# A nanobody against ribosomal protein bS16

Our target is the small ribosomal subunit protein bS16, from the Parcubacteria group: MLIIRLQRVGRTNDPNYRLVVLDSKRAAKSGNFLEILGSYDPRKKRVALKNEQIKSWLLKGAQVSDTAHNLLVNAKIIESAKINVVKPPKKAAAAEAPKVT

Our starting binder is a nanobody: QVQLVESGGGLVQAGGSLRLSCAASGSIGIIDTMGWYRQAPGKQREVVATSDIYGNTDYADSVKGRFTISRDNDKNTVDLQMNNLKPEDTADYYCRASLRANPRISLIYWGQGTQVTVSS

Folding the sequences together gives this model.
Amino acid sequence: MLIIRLQRVGRTNDPNYRLVVLDSKRAAKSGNFLEILGSYDPRKKRVALKNEQIKSWLLKGAQVSDTAHNLLVNAKIIESAKINVVKPPKKAAAAEAPKVT
Amino acid sequence: QVQLVESGGGLVQAGGSLRLSCAASGSIGIIDTMGWYRQAPGKQREVVATSDIYGNTDYADSVKGRFTISRDNDKNTVDLQMNNLKPEDTADYYCRASLRANPRISLIYWGQGTQVTVSS
Repeated sequence: MLIIRLQRVGRTNDPNYRLVVLDSKRAAKSGNFLEILGSYDPRKKRVALKNEQIKSWLLKGAQVSDTAHNLLVNAKIIESAKINVVKPPKKAAAAEAPKVT
Repeated sequence: QVQLVESGGGLVQAGGSLRLSCAASGSIGIIDTMGWYRQAPGKQREVVATSDIYGNTDYADSVKGRFTISRDNDKNTVDLQMNNLKPEDTADYYCRASLRANPRISLIYWGQGTQVTVSS
């Protein structure tokens, strides 16, 4: 199964991310990926994405992790609803999410 | 790979008319929304008109009554008939298409743009 997701790089106090496509059946622990699709630096708010390559993988049926999904929506590469990737603590859940139609 | 090709731009006197056309080609799936956007010098790109696959249309307030969008789903084309053109309509005009990749995700494609200049 093909998946597009953010992969953390830079282990010392300066986290950066790269967007990658990988085969989830083969890339369990080694971080093996098929292609680098871009980079994301949240501290400098820099995004660099390979637009056409991302679209090509999506047309091939690649799935997208929630955080990668929102990144692609924000970059206007795809149209879709954003996914809530920050969840409140379960002990403090006071509000109900509406059902989506 | 999907490509959008615009045509029909040019120079026209105020009060005149132009018709823009955009054709989508390549390995085309289902196109949800097609539309026209424009960018004047020193301004941000703005929506002009859109048409969805069901024929619903939407227009910027500044062009309502003067511009008409029409779509041919068989040819995958979208046209913009621009009447009573004003100097303020001078801009680069871009075709945009939204192509469904799966039930939740559509891919956004842009044309290269065509220049429209309206002289006084």

The site combines the target's helical residues E52, K55, S56, L58, L59 and H69 with a loop running from K76 to S80. The binder meets it through CDR3, and I number the nanobody sequentially, without an antibody numbering scheme. Every structure and outcome here comes from computation, and none from experiment.

Each candidate makes one substitution in the working design, the best we have so far, and is compared with it.

## CDR3 beside S80, K55 and the L58–L59 patch

We begin with R104M. The binder's R104 makes a backbone hydrogen bond to the target's S80. Judged against the working design, R104M confers about the same predicted binding, so we keep arginine. Methionine makes the same bond, which suggests that this contact depends little on the side chain.

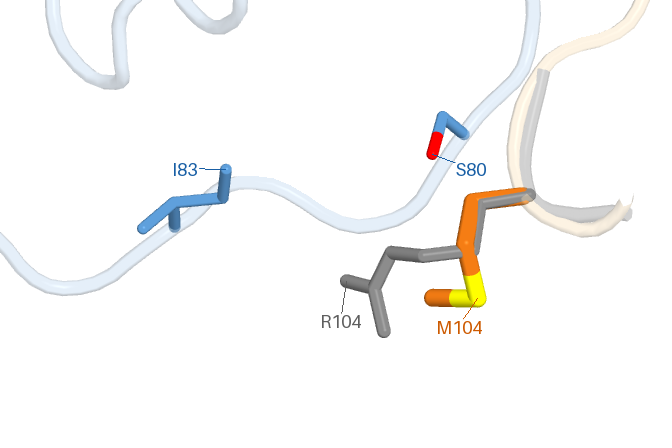
R104M near the target's S80 and I83, with the old side chain gray, the new one orange and target residues blue. These views use one predicted model apiece and draw its polar contacts as dashes; some don't hold up in repeat predictions, and the text doesn't count them.

Next is Y109K, replacing a binder tyrosine that rests against the target's K55. Under this variant, interaction is predicted to be strongly disfavoured. No reliable bound arrangement emerges. An aromatic ring offers a broad face to the hydrocarbon stem of K55, and a flexible lysine is probably a poor stand-in.

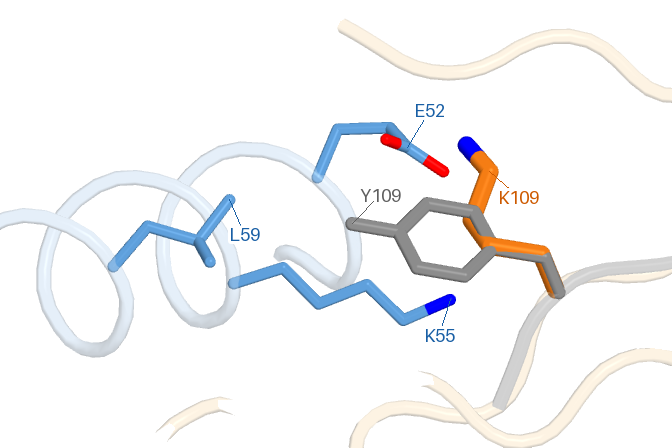
Y109K, laid onto the earlier design's pose, with the target's E52, K55 and L59.

Now take A101L, where the binder's alanine only grazes the target's L58 and L59. Honestly, this mutant looks like an improvement in predicted binding, and it becomes the working design. Leucine settles against both target leucines, probably covering greasy surface that a methyl group can scarcely reach.

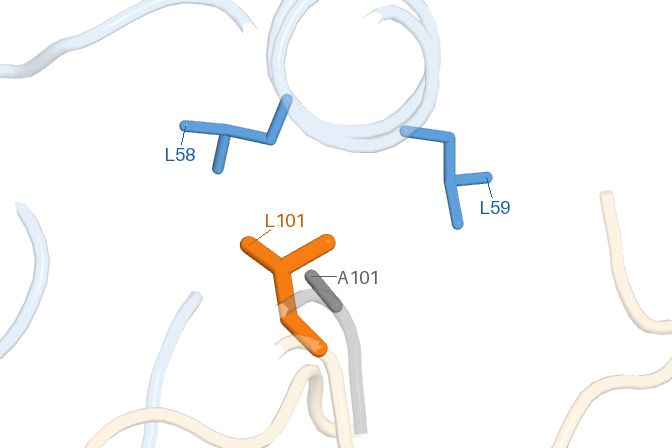
A101L with the target's L58 and L59.

The binder is then altered by L101P, exchanging the leucine that lies against L58 and L59. Its predicted grip is thereby loosened greatly, and leucine stays. The complex cannot be modelled with confidence. Proline has less reach and constrains the backbone, and either could be responsible.

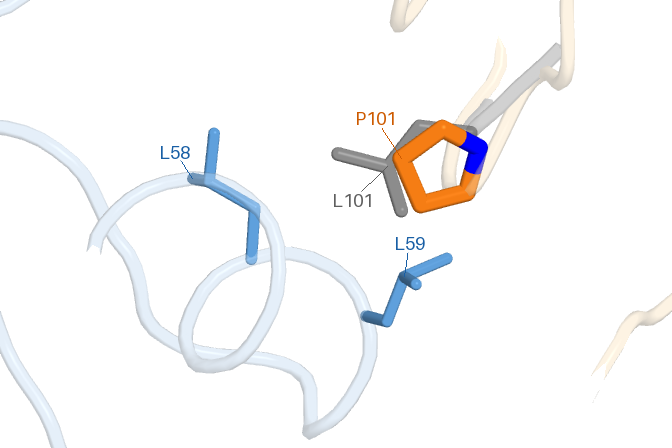
L101P with the target's L58 and L59.

## Positions facing E79 and the helix

In S106R, we replace a binder serine whose backbone hydrogen-bonds to the backbone of the target's E79. Judged against the working design, S106R confers improved predicted binding, so we carry it forward with L101. The contact is still that same backbone bond, so it doesn't explain the gain. A positive charge near E79 may help, although no new salt bridge appears.

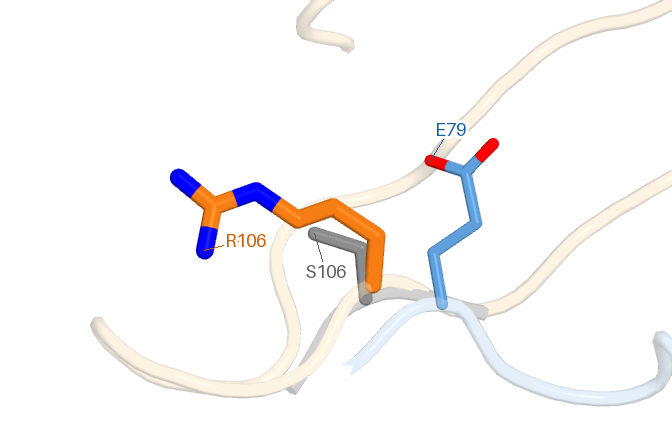
S106R with the target's E79.

Y109R returns to the binder tyrosine lying along the target's K55. Under this variant, interaction is expected to be heavily disfavoured. Again there is no dependable placement of the binder. Arginine has a flat end group, but that charged group apparently cannot do the job of an aromatic ring.

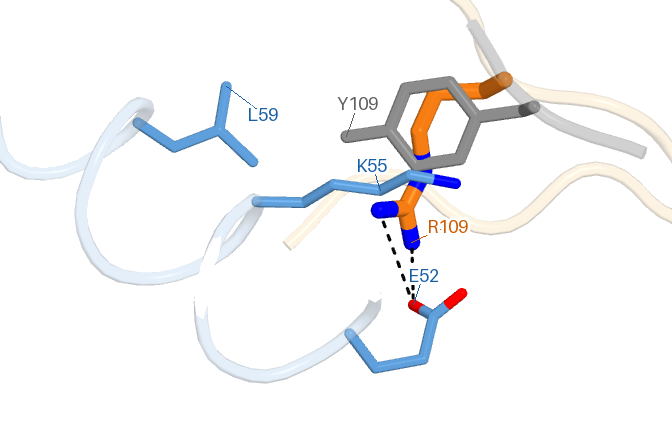
Y109R with the target's E52, K55 and L59.

Consider L107Y. In the working design, the binder's L107 nestles against the target's L58 and L59. Honestly, the mutant looks like a long step backward in predicted binding. Its docking is uncertain, so I can only infer a reason: a rigid, bulkier ring may not fit where leucine does.

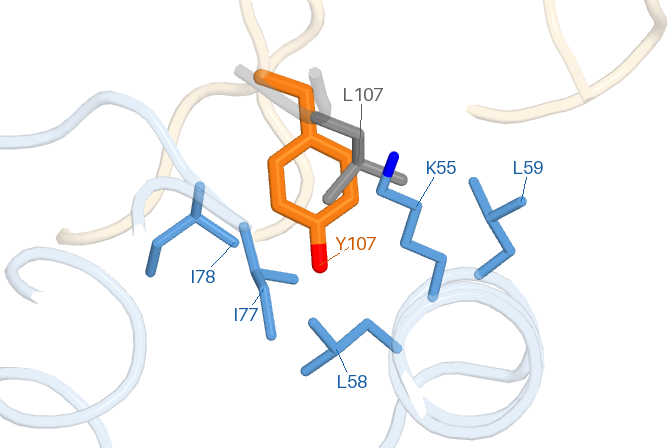
L107Y with the target's K55, L58, L59, I77 and I78.

With Y109E, the binder is altered to put a negative charge in place of the tyrosine touching K55. Its modelled grip is thereby loosened severely, with no trustworthy structure for the complex. You might expect glutamate to pair with the target's lysine, but both signs of charge fare badly here. That points to the loss of the ring as the shared problem.

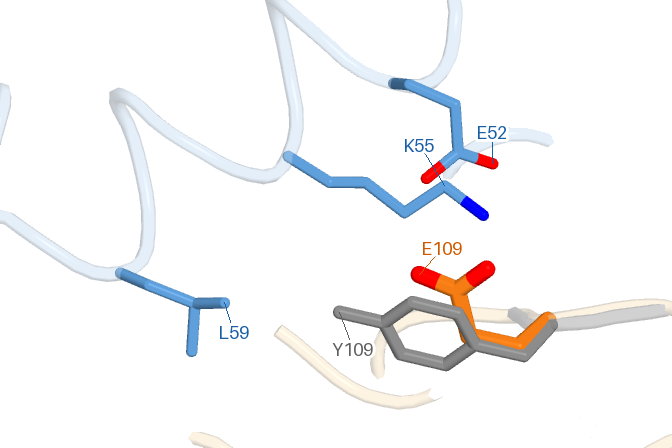
Y109E, laid onto the earlier design's pose, with the target's E52, K55 and L59.

## Charge at E79 and shape along the helix

R96D replaces the binder arginine that forms a salt bridge with the target's E79. Judged against the working design, it confers greatly diminished predicted binding. Aspartate makes no lasting contact with the target. The likely cost is a lost ion pair, perhaps compounded by repulsion from E79.

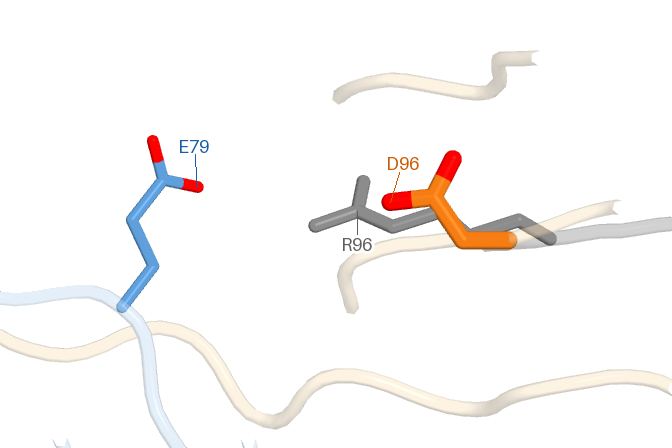
R96D with the target's E79.

We turn to L107W, again at the binder leucine that meets L58 and L59. Under this variant, interaction is computed to be strongly disfavoured, and no convincing bound position is found. Tryptophan is hydrophobic, so greasiness alone seems insufficient. Together with the tyrosine result, this suggests a space too tight for large rings.

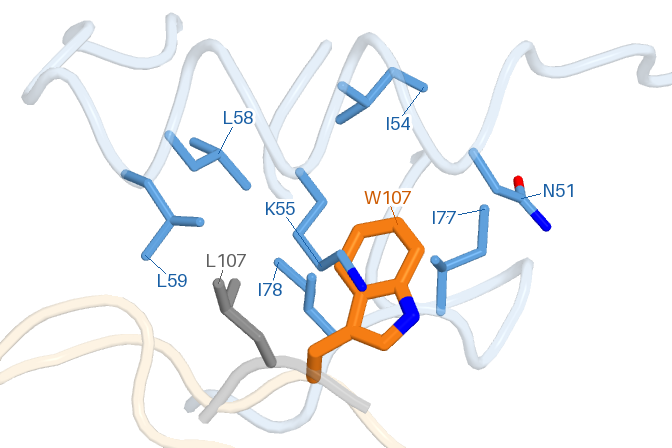
L107W with the target's N51, I54, K55, L58, L59, I77 and I78.

R96E puts a longer acid in place of the binder arginine paired with E79. Honestly, it looks like a step backward in predicted binding, though a smaller one than R96D. Glutamate also holds no persistent contact with the target, but the binder's R106 now forms a salt bridge with E79. That may partly make up for the lost pair.

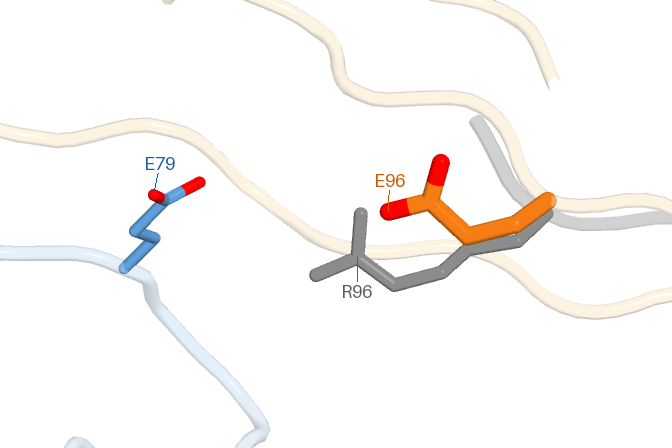
R96E with the target's E79.

The binder is next altered by Y109M, at the tyrosine that leans on K55. Its expected grip is thereby loosened sharply. Methionine only brushes K55, and while the binder's L107 gains contact with the target's I77, its L101 loses L59. Even an uncharged, hydrophobic chain seems unable to replace the ring, which may also help position the rest of CDR3.

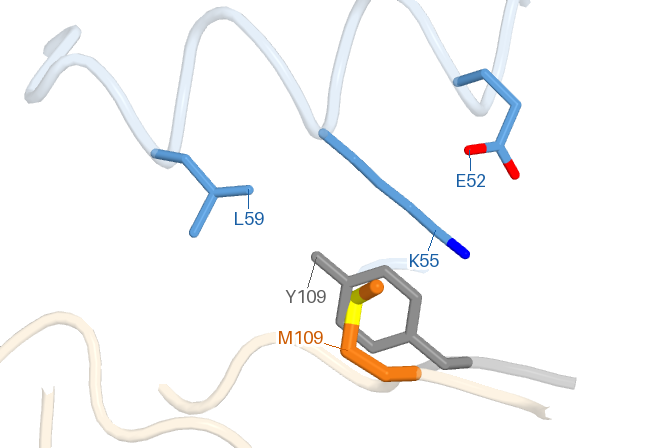
Y109M with the target's E52, K55 and L59.

L101V shortens the binder side chain that covers the target's L58 and L59. Judged against the working design, it confers much weaker predicted binding. Valine just skims L58 and no longer meets L59. Alanine, proline and valine all trail leucine here, so reach is the simplest explanation.

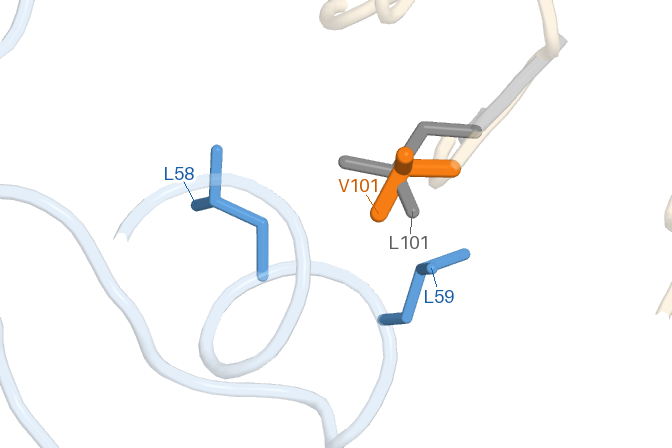
L101V with the target's L58 and L59.

## Along the K76–S80 loop and at K55

Now S98L. The binder's S98 hydrogen-bonds to the target's E79 in the starting design, but hardly touches it in the working design. Under this variant, interaction is predicted to be favoured, so L98 joins L101 and R106. Leucine's contact with E79 is just as marginal, leaving the gain unexplained. It might steady the shape of CDR3, but that is a guess.

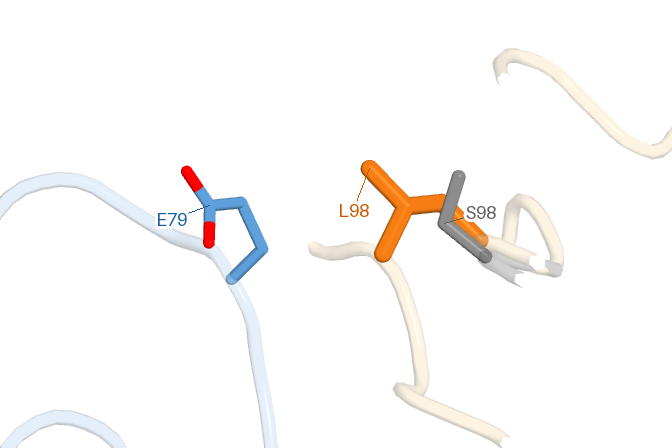
S98L with the target's E79.

I108N changes a binder isoleucine that lies against the target's K76, I77, I78 and E79, while making backbone hydrogen bonds to K55 and I77. Honestly, this mutant looks like a setback for predicted binding. Asparagine keeps those bonds and adds one to the backbone of K76, but the packing along the loop is gone. The new polar contact apparently cannot repay the lost nonpolar surface.

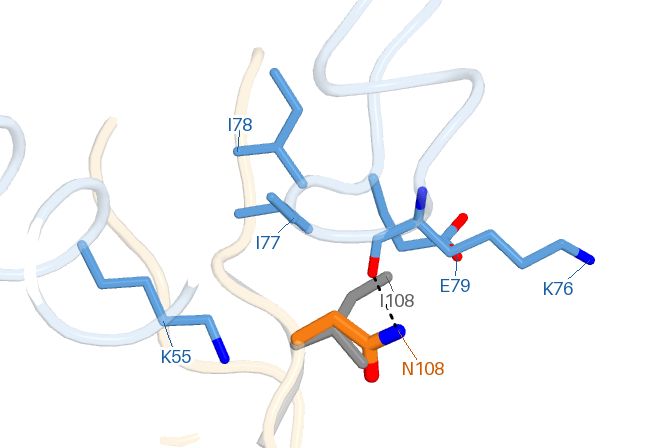
I108N with the target's K55, K76, I77, I78 and E79.

The binder is altered by I105V, trimming a side chain that touches the target's H69 and I78. Its modelled grip is thereby kept about as it was, and we retain isoleucine. Valine still meets I78 but lets go of H69, which suggests that the H69 contact contributes little.

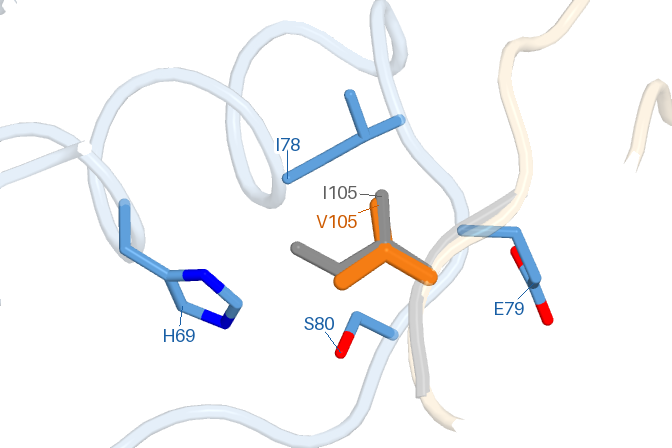
I105V with the target's H69, I78, E79 and S80.

Y109T puts a small polar residue in place of the binder tyrosine resting on K55. Judged against the working design, it confers far poorer predicted binding. Threonine makes no stable contact with the target. Elsewhere the binder's L107 gains I77, its L101 loses L59, and its Q1 loses a hydrogen bond to the backbone of the target's E52. Keeping a hydroxyl without the ring seems insufficient, and the interface shifts much as it does with methionine.

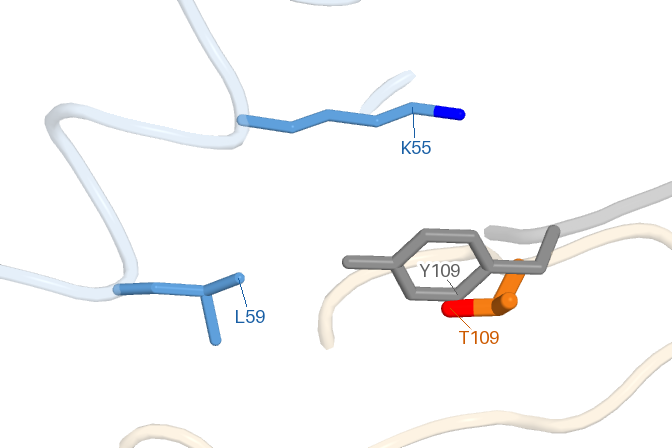
Y109T with the target's K55 and L59.

## The resulting complex

The best design overall carries S98L, A101L and S106R: QVQLVESGGGLVQAGGSLRLSCAASGSIGIIDTMGWYRQAPGKQREVVATSDIYGNTDYADSVKGRFTISRDNDKNTVDLQMNNLKPEDTADYYCRALLRLNPRIRLIYWGQGTQVTVSS

Its predicted binding is far better than that of the starting nanobody, and its interface is modelled with confidence. CDR3 supplies nearly all the contacts, with the framework's Q1 reaching the backbone of the target's E52.

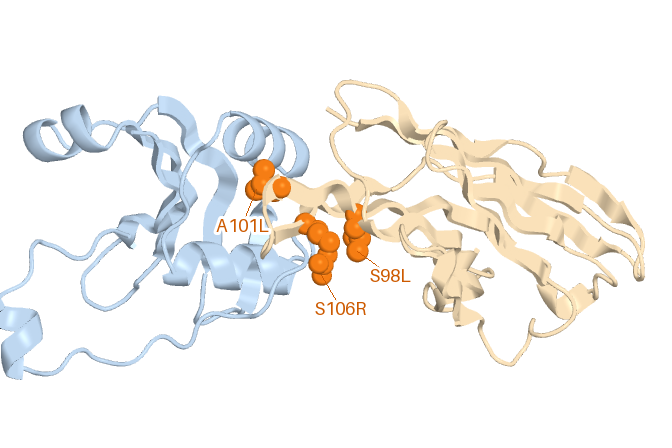
The whole final complex, with the target pale blue, the binder pale orange and the side chains that differ from the start as orange spheres.

## What this target wants

Along the target's helix, the predictions favour hydrophobic side chains of the right shape. Binder position 101 does best with leucine, long enough to cover L58 and L59. Position 107 also prefers leucine, which meets K55 and L59 in the best design. Position 109 wants its tyrosine against K55, since every replacement tried is predicted to do far worse, although no other aromatic is tested.

Along the target's loop, the predictions favour backbone hydrogen bonds from binder positions 104, 106 and 108, with the nonpolar bulk of isoleucine at 108. Near E79 they favour arginine at 106, and arginine over either acid at 96, even though the R96 salt bridge is not among the best design's contacts. They also prefer leucine to serine at 98, for unclear reasons. Methionine at 104 and valine at 105 appear to be tolerated.

On these predictions, the binder should avoid short side chains or proline at 101, large rings at 107, acids at 96, trading packing for a hydrogen bond at 108, and giving up the ring at 109.